# A minibinder against the loops and strand of a DUF2703 domain

A cysteine lies in a long loop at the middle of this site, where its backbone offers hydrogen bonds and its side chain a small nonpolar surface. It belongs to the target, a DUF2703 domain-containing protein. Every structure and effect described here is computed by prediction, not measured.

Target sequence: MKVRFFYSEDCPSHDEALERLRKVMGEEGIRDEIEVVRVDSSEDAEKLKFIGSPTLLINGRDIDPPTNPYYALTCRAYRLEDGRISPLPSETMIRKAIRKAAAEGS

Starting binder, 82 residues: SAFARLAKYMANLHKLSEKEFKELLEVVKELLDGNSPNTVLEAIYEGMRATLQALPEKGKKAYAKRFNRLIAEVMKEIERRQ

Predicted structure:
């Protein structure tokens, strides 16, 4: 599967988010490389359709697809499985997206 | 109200002095004393969206930098309260 991780440098959570992604991929037996992309400008955010940091795409699909996208360098608001708002995706959210992609074939 | 004060700080976030930014953090702490973390975060993100939509493109990067610092501080405060 194709895994891409987008972040802005000023959103401080990105290291932890990347470590969570790596951890869950390892637990699920996914050995594919992660393409890590830094988004440095509002212009690049628009070109890349970057809706905030961090953004995780698995086979081109966002792990938490937006209903009303707004392209910016700001931290994202993920709605976690327990209802909390967080700038970080949970391991559960990442695992669900990976398993969905694996079930659909590589 | 404290939510009205929050909204004013959010509209000017990129222009705040360091003193005013610390005052904003105190407003957030006051709101967290009386409201759930989600309610406070929703208000912060709504203020950001409203302001970014109205900003000229050249100001959006500066706003995002201040916003991302604010989110980091707010998340630290929420974690300290757990």
């Amino acid at each position: 599967m194709k895994v891409r991780f987008f972040y802005s440098e000023d959103c401080p959570s990105h290291d932890e988010a990347l470590e969570r992604l790596r951890k869950v991929m390892g637990e699920e037996g996914i050995r594919d490389e992660i393409e890590v992309v830094r988004v440095d400008s509002s212009e690049d955010a628009e070109k890349l359709k970057f809706i905030g940091s961090p953004t995780l795409l698995i086979n081109g699909r966002d792990i938490d697809p937006p209903t009303n996208p707004y392209y910016a360098l700001t931290c994202r608001a993920y709605r976690l499985e327990d209802g909390r708002i967080s700038p970080l995706p949970s391991e559960t959210m990442i695992r669900k997206a990976i398993r969905k992609a694996a079930a659909e074939g590589s | 109200s404290a939510f009205a004060r929050l909204a004013k700080y959010m509209a000017n976030l990129h222009k705040l002095s360091e003193k005013e930014f610390k005052e904003l953090l105190e407003v957030v702490k006051e709101l967290l004393d009386g409201n759930s973390p989600n309610t406070v975060l929703e208000a912060i993100y709504e203020g950001m969206r409203a302001t970014l939509q109205a900003l000229p493109e050249k100001g959006k990067k500066a706003y995002a930098k201040r916003f991302n610092r604010l989110i980091a501080e707010v998340m630290k405060e929420i974690e300290r309260r757990q």

The binder meets the target with helices 3 and 4. Helix 3 runs from the target's strand at Ile85 to its loop residue Tyr70, while helix 4 lies across target Leu73, Thr74 and that central cysteine, Cys75. All substitutions are in the binder. Each variant is made from the parent, the best design so far, and compared with it.

## Helices 3 and 4 across the central loop

Variant 1 is p.Tyr45Phe/p.Lys61Pro/p.Lys65Leu. In the parent, Tyr45 rests on target Arg76 and Ala77 and hydrogen-bonds to the Arg76 backbone. Lys61 bonds to the backbone of target Asp40, and Lys65 touches target Asp10. Following these substitutions, predicted binding is severely impaired, and no reliable pose emerges. Proline may disrupt helix 4, although its effect is not isolated.

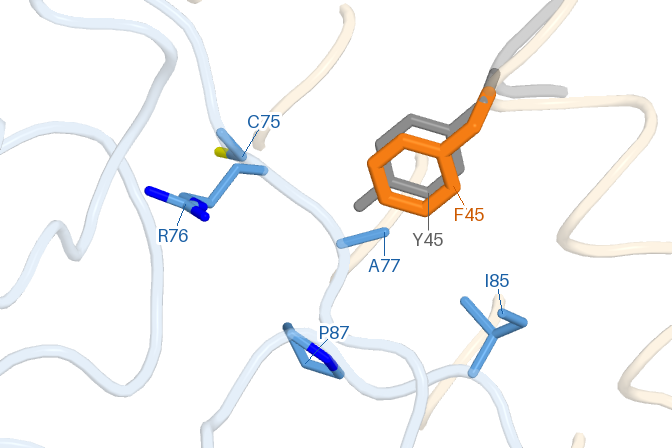
Close-up of p.Tyr45Phe, with the old side chain gray, the new one orange, and target residues including Arg76 and Ala77 blue. Each close-up shows one of several predicted models, with close polar atoms joined by dashes; a bond that most other predictions lack is treated as absent in the text.

Variant 2, p.Glu42Leu/p.Tyr45Arg/p.Ile71Met, replaces the same ring, a glutamate salt-bridged to target Arg79, and an isoleucine against target Cys75 and Pro87. Due to these changes, the modelled interaction is badly undermined, leaving the binder's placement uncertain. Removing an acid and adding a base near two target arginines plausibly creates repulsion.

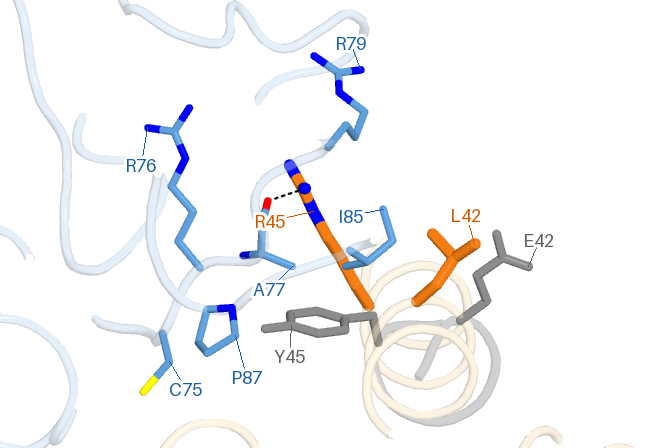
p.Tyr45Arg and p.Glu42Leu beside target Arg76, Arg79 and Ile85.

Binder Lys60 only grazes target Ser42 and Tyr70. Variant 3, p.Lys60Phe, yields a much looser predicted binder. The ring reaches target Leu73 and Thr74, but the pose shifts, and binder Tyr45 and Leu52 lose their hydrogen bonds to the target. The new contact seems to come at the expense of the wider fit.

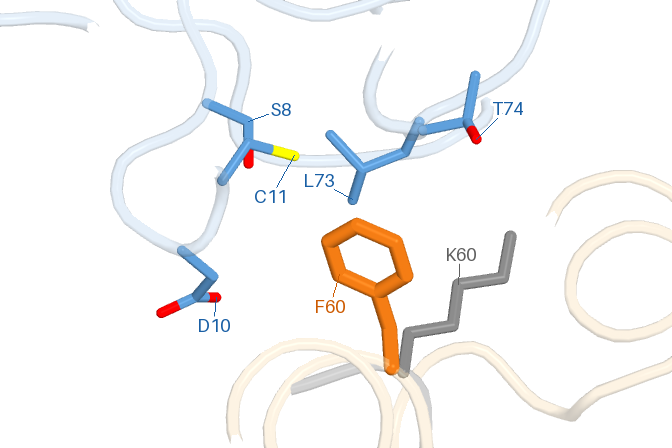
p.Lys60Phe near target Leu73 and Thr74, with the old binder laid onto the new pose.

Variant 4 is p.Asn68Leu. The asparagine nestles among target Asp10, Cys11, Thr74 and Cys75, hydrogen-bonding to the backbone of Leu73 and Cys75. With leucine in place, computed binding is far weaker, and no dependable pose remains. Leucine is similar in size but has no amide, so it probably leaves those backbone groups without partners.

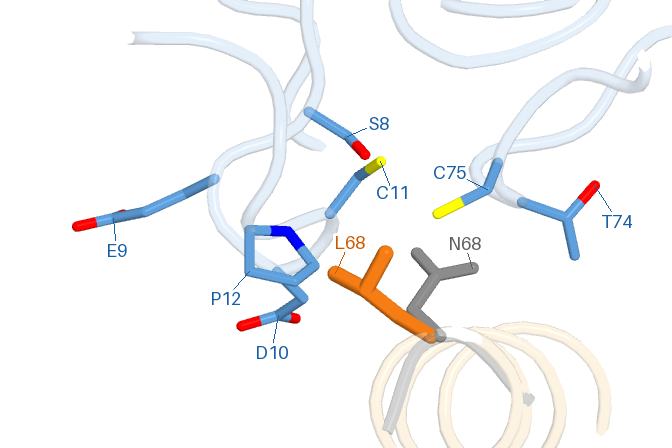
p.Asn68Leu overlaid on the parent's pose, among target Asp10, Cys11, Thr74 and Cys75.

Variant 5, p.Thr51Val, alters a helix 3 residue with no persistent target contact. Following this exchange of a hydroxyl for a methyl, the complex shows greatly impaired predicted binding and no settled arrangement. The contacts do not explain the result.

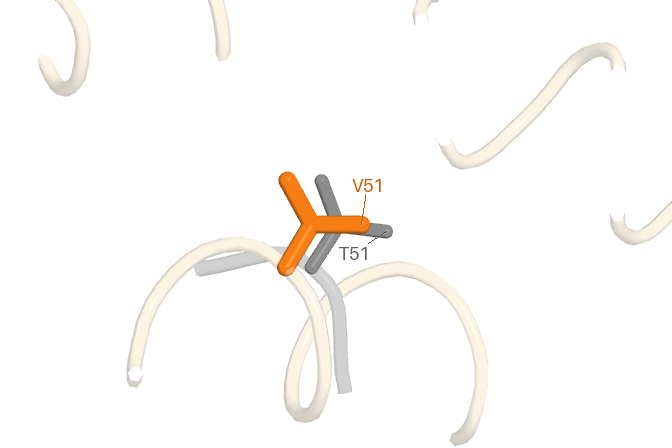
p.Thr51Val, with no target residue close enough to draw.

## The target's strand and the face of helix 4

Variant 6 is p.Asn38Asp. On helix 3, Asn38 lies against target Arg84 and Ile85 and hydrogen-bonds to the backbone of Gly83 and Ile85. Due to this substitution, the predicted interaction is strongly undermined, with no trustworthy pose. Aspartate keeps the shape but adds charge and cannot donate a side-chain hydrogen bond, which likely suits backbone carbonyls poorly.

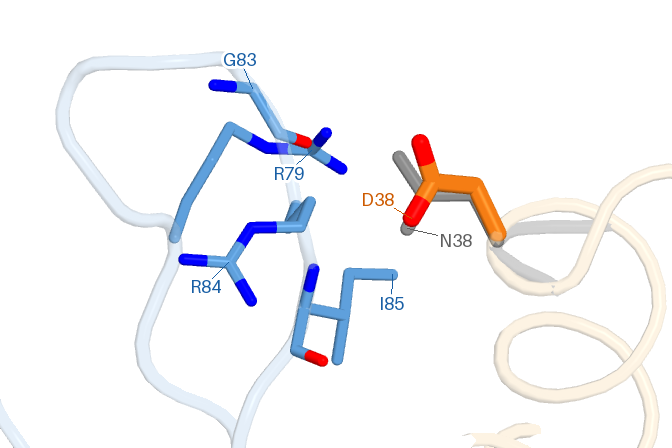
p.Asn38Asp overlaid on the parent's pose, beside target Gly83, Arg84 and Ile85.

Variant 7, p.Glu42Asp/p.Lys61Met/p.Phe67Gln, changes the partners of target Arg79, Asp40 and Thr74, respectively. It yields a far looser modelled binder that cannot be placed reliably. A shorter acid might fall short of the arginine, and glutamine offers less nonpolar surface than a ring, but these effects cannot be separated.

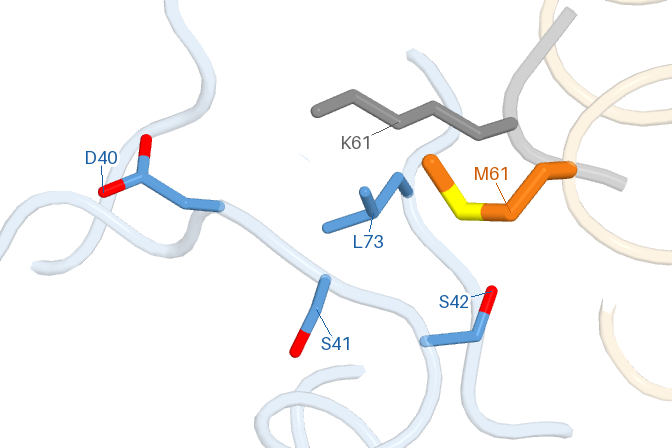
p.Lys61Met near target Asp40, Ser42 and Leu73.

Variant 8 is p.Leu41Gln/p.Lys60Tyr/p.Phe67Tyr. Binder Leu41 leans on target Ile85, binder Lys60 sits at the rim, and binder Phe67 covers target Thr74. With all three replaced, expected binding is much weaker and the pose is unresolved. Added polarity at two packing positions may contribute, as may another ring at position 60.

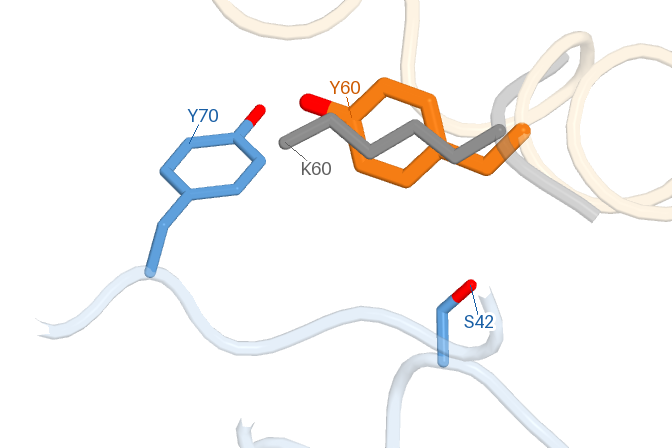
p.Lys60Tyr overlaid on the parent's pose, near target Ser42 and Tyr70.

Variant 9, p.Met48Phe/p.Lys60Arg/p.Phe67Val, changes the rim lysine and two side chains that meet target Thr74. Following these substitutions, predicted binding falls steeply, without a credible pose. Adding rigid bulk on one helix while removing it from the other may spoil the fit around the threonine.

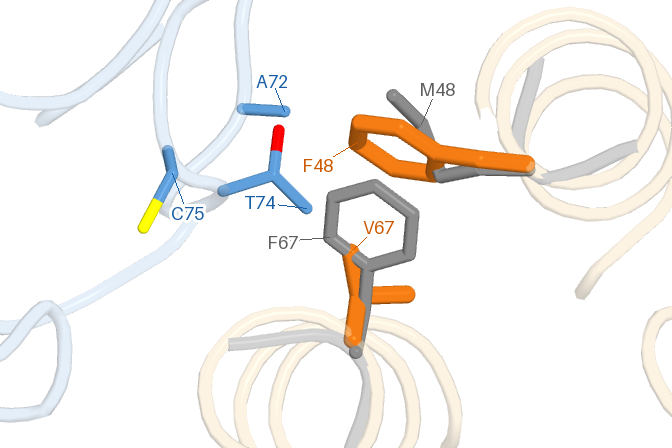
p.Met48Phe and p.Phe67Val overlaid on the parent's pose, around target Thr74 and Cys75.

Variant 10, p.Lys60Asn/p.Lys65Arg/p.Ile71Ala, lies wholly in helix 4. Besides the rim lysine, it replaces one residue touching target Asp10 and another touching target Cys75 and Pro87. Due to this set, the computed interaction is heavily undermined, and no clear pose is found. Alanine may leave a hollow at position 71, though any of the three could contribute.

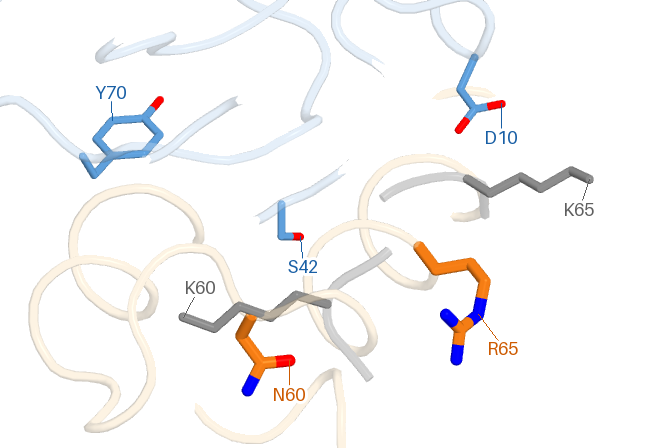
p.Lys60Asn and p.Lys65Arg with target Asp10, Ser42 and Tyr70.

## From target Tyr70 to Pro87

Variant 11 is p.Leu41Val/p.Leu52Gly/p.Met75Gly. The old side chains rest on target Ile85, Tyr70 and Pro87, respectively. Applied to the parent, the set yields a much looser predicted binder with no well-defined placement. All three substitutions remove nonpolar surface, and the glycines probably also destabilize their helices.

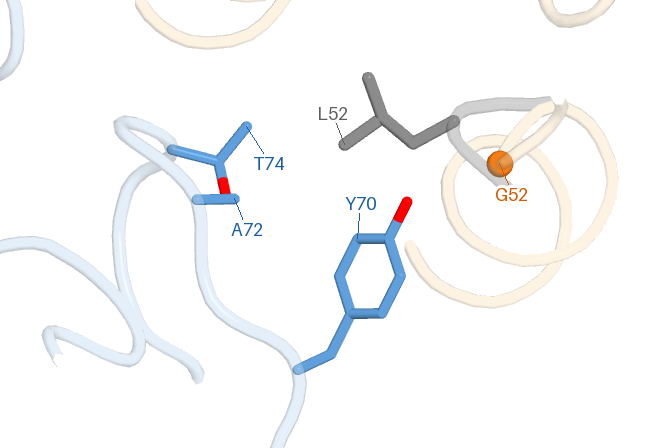
p.Leu52Gly overlaid on the parent's pose, near target Tyr70, Ala72 and Thr74.

Variant 12 is p.Leu41Trp/p.Met48Asn/p.Lys61His. In the parent, Leu41 touches target Ile85, Met48 touches target Thr74, and Lys61 reaches target Asp40 and Leu73. With these substitutions in place, predicted binding is stronger, and this variant replaces the starting design as the parent.

Binder Trp41 spans target Ile85 and Pro87 and hydrogen-bonds to the Ile85 backbone. Binder Asn48 bonds to target Tyr70 and Thr74, while His61 keeps only faint contact. Binder Leu52 and Gln53 give up their backbone bonds to target Tyr70. The broad indole plausibly suits the nonpolar patch, and the amide the two hydroxyls, but no single substitution can take the credit.

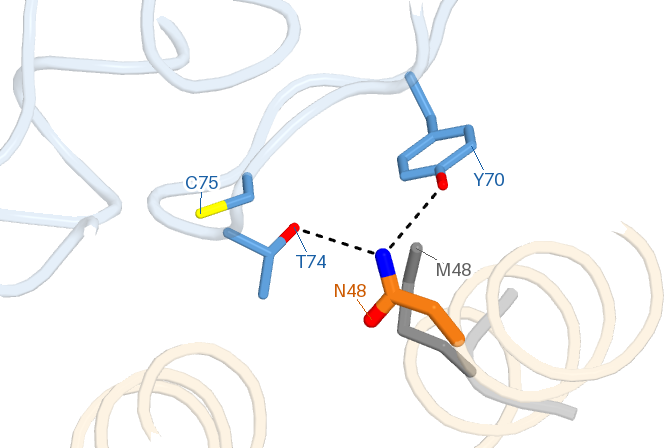
p.Met48Asn beside target Tyr70, Thr74 and Cys75.

Variant 13 is p.Phe67Arg/p.Ala72Ser/p.Met75Leu. In the new parent, Phe67 meets target Thr74, Ala72 meets target Pro12, and Met75 meets target Pro87 and Leu88. Following the changes, modelled binding is sharply impaired and the pose shifts. Binder Arg67 hydrogen-bonds to target Thr74 and the Leu73 backbone, but the serine scarcely reaches target Pro12 and the leucine misses target Leu88. The new polar bonds apparently fail to repay the lost packing.

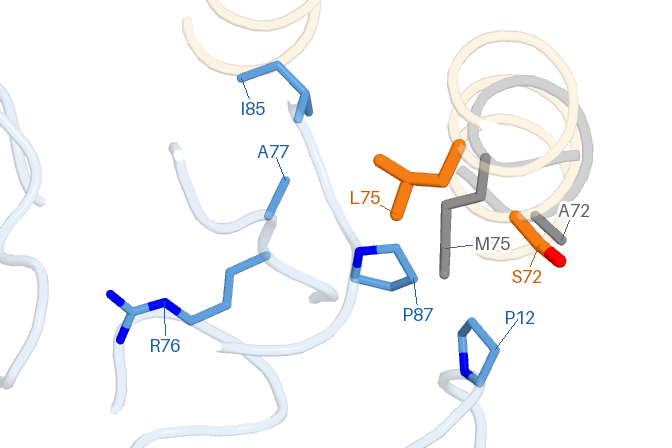
p.Met75Leu and p.Ala72Ser near target Pro12 and Pro87, with the old binder laid onto the new pose.

Variant 14, p.Ile71Leu, changes a side chain seated among target Pro12, Cys75 and Pro87. Due to this substitution alone, the predicted interaction is greatly undermined. Leucine keeps the cysteine contact but loses both prolines. Since the two residues are isomers, the position of the branch likely matters more here than hydrophobicity alone.

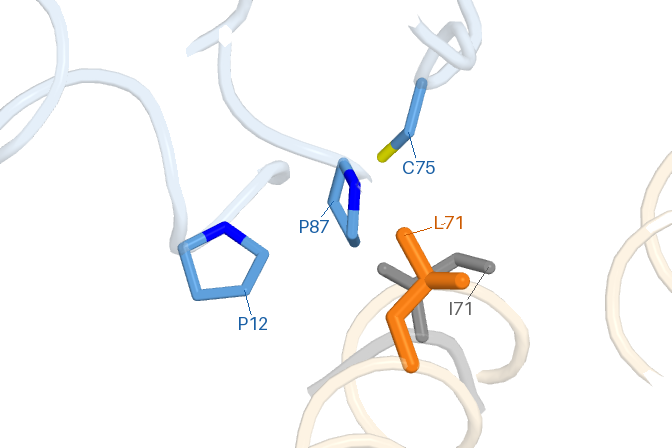
p.Ile71Leu among target Pro12, Cys75 and Pro87.

## The rings and amides facing target Thr74 to Ile85

Binder Tyr45 now lies on target Arg76, Ala77 and Ile85, still bonded to the Arg76 backbone. Variant 15, p.Tyr45Ser, yields a far looser computed binder without a convincing pose. Serine keeps a hydroxyl but is probably too short to reach the surface that the ring covers.

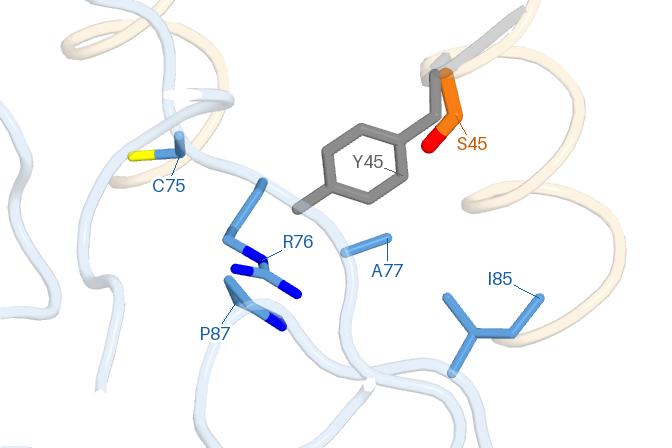
p.Tyr45Ser overlaid on the parent's pose, near target Arg76, Ala77 and Ile85.

Variant 16, p.Asn38Ile/p.Ala64Gln/p.Asn68His, replaces both asparagines that bond to the target's backbone, plus an alanine against target Leu73. With these in place, expected binding is much weaker, and the binder has no reliable position. Loss of the amides is a likely cause, in line with variants 4 and 6, and glutamine may add crowding.

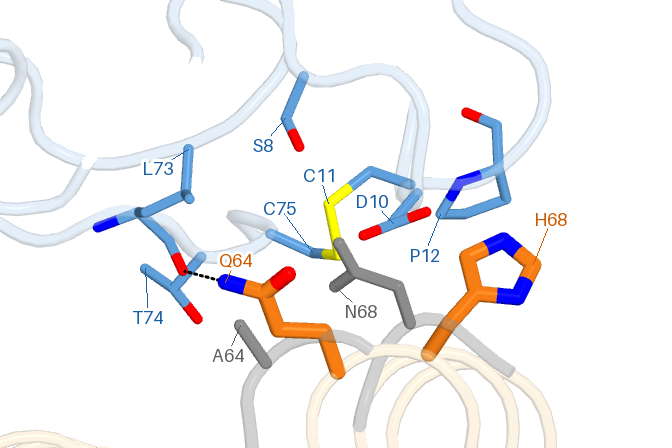
p.Asn68His and p.Ala64Gln near target Asp10, Leu73, Thr74 and Cys75.

Variant 17 is p.Tyr45Phe/p.Asn48Ala/p.Ile71Met. It changes the tyrosine bonded to target Arg76, the asparagine bonded to target Tyr70 and Thr74, and the isoleucine between target Pro12 and Pro87. Following these substitutions, predicted binding is severely impaired and the pose is uncertain. Variant 14 makes the loss of Ile71 a reasonable suspect, though the lost hydrogen bonds cannot be excluded here.

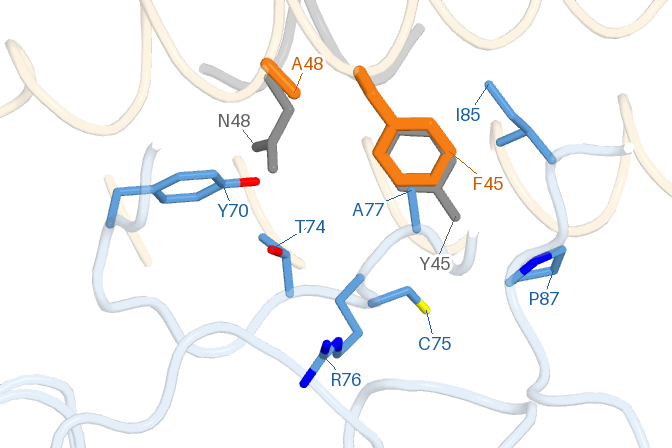
p.Tyr45Phe and p.Asn48Ala with target Tyr70, Thr74, Arg76 and Ile85.

Variant 18, p.Trp41Lys/p.Asn48Ser/p.His61Tyr, replaces the indole over target Ile85 and Pro87, the same asparagine, and a histidine that brushes target Asp40 and Leu73. Due to this combination, the modelled interaction is deeply undermined, with no secure pose. A charged lysine may cover the nonpolar patch poorly, but its effect is not isolated.

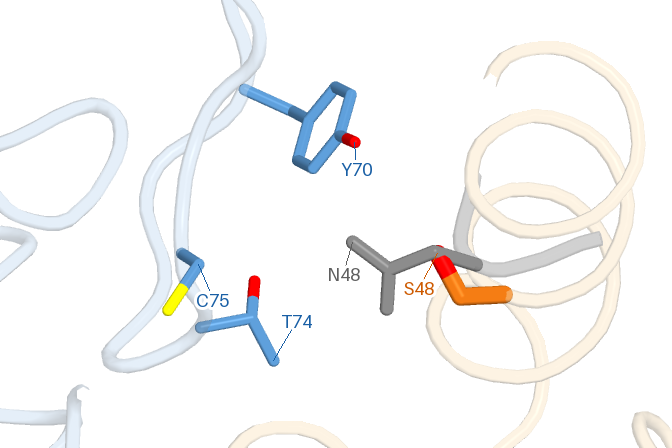
p.Asn48Ser overlaid on the parent's pose, beside target Tyr70 and Thr74.

Variant 19 is p.Tyr45Phe alone, removing the hydroxyl that bonds to the backbone of target Arg76. It yields a tighter predicted binder and becomes the parent. The ring keeps target Arg76, Ala77 and Ile85 and adds Pro87. Binder Lys65 gains a salt bridge to target Asp10, while binder Asn38 and Asn48 lose their bonds to target Gly83 and Tyr70, respectively.

Ring packing thus seems to matter more than the hydroxyl. Variant 17 shares this substitution and the same parent, so its loss points to the accompanying changes at positions 48 and 71.

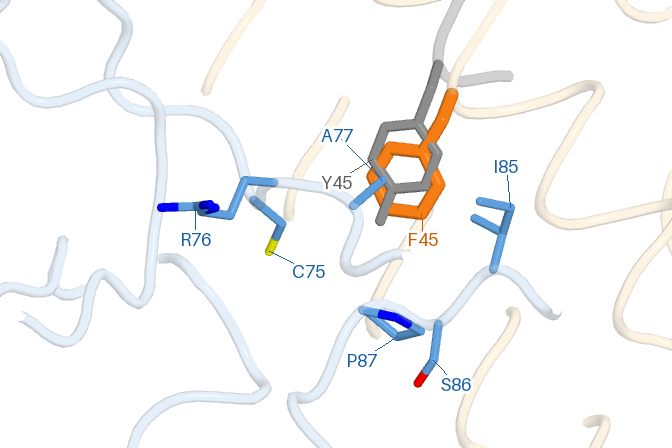
p.Tyr45Phe with target Arg76, Ala77, Ile85 and Pro87.

## The interface as a whole

The best design is variant 19, which carries p.Leu41Trp/p.Tyr45Phe/p.Met48Asn/p.Lys61His. It is predicted to bind better than the starting design, and its interface is modelled with confidence.

Final sequence: SAFARLAKYMANLHKLSEKEFKELLEVVKELLDGNSPNTVWEAIFEGNRATLQALPEKGKHAYAKRFNRLIAEVMKEIERRQ

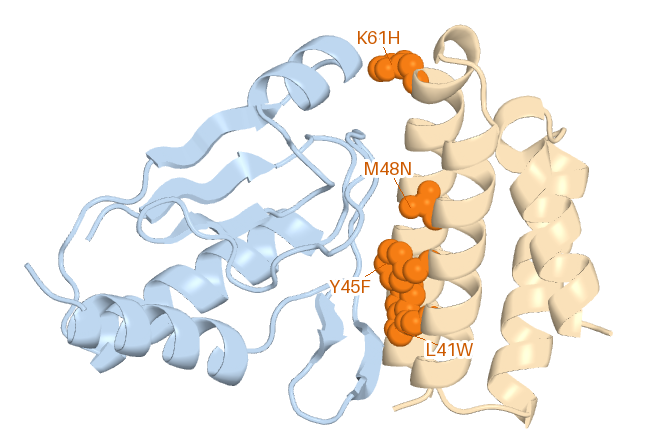
The whole final complex, with the target pale blue, the binder pale orange, and side chains that differ from the start as orange spheres.

On binder helix 3, the predictions favor aromatic cover for target Ile85 and Pro87: phenylalanine at 45 and tryptophan at 41. The evidence for phenylalanine is direct, whereas tryptophan arrives together with Asn48 and His61. On helix 4, they favor isoleucine at 71, against target Pro12 and Cys75. Binder Ala64, Phe67, Ala72 and Met75 supply the surrounding nonpolar contacts, though these are only tested in combinations.

The predictions also favor neutral amides that pair with the target's backbone: binder Asn68 at target Leu73 and Cys75, and binder Asn38 at target Ile85. They argue against leucine at 68 or 71, aspartate at 38, serine at 45, phenylalanine at 60 and, for reasons the contacts leave open, valine at 51. Proline or glycine within the contact helices also looks unfavorable, on less direct evidence.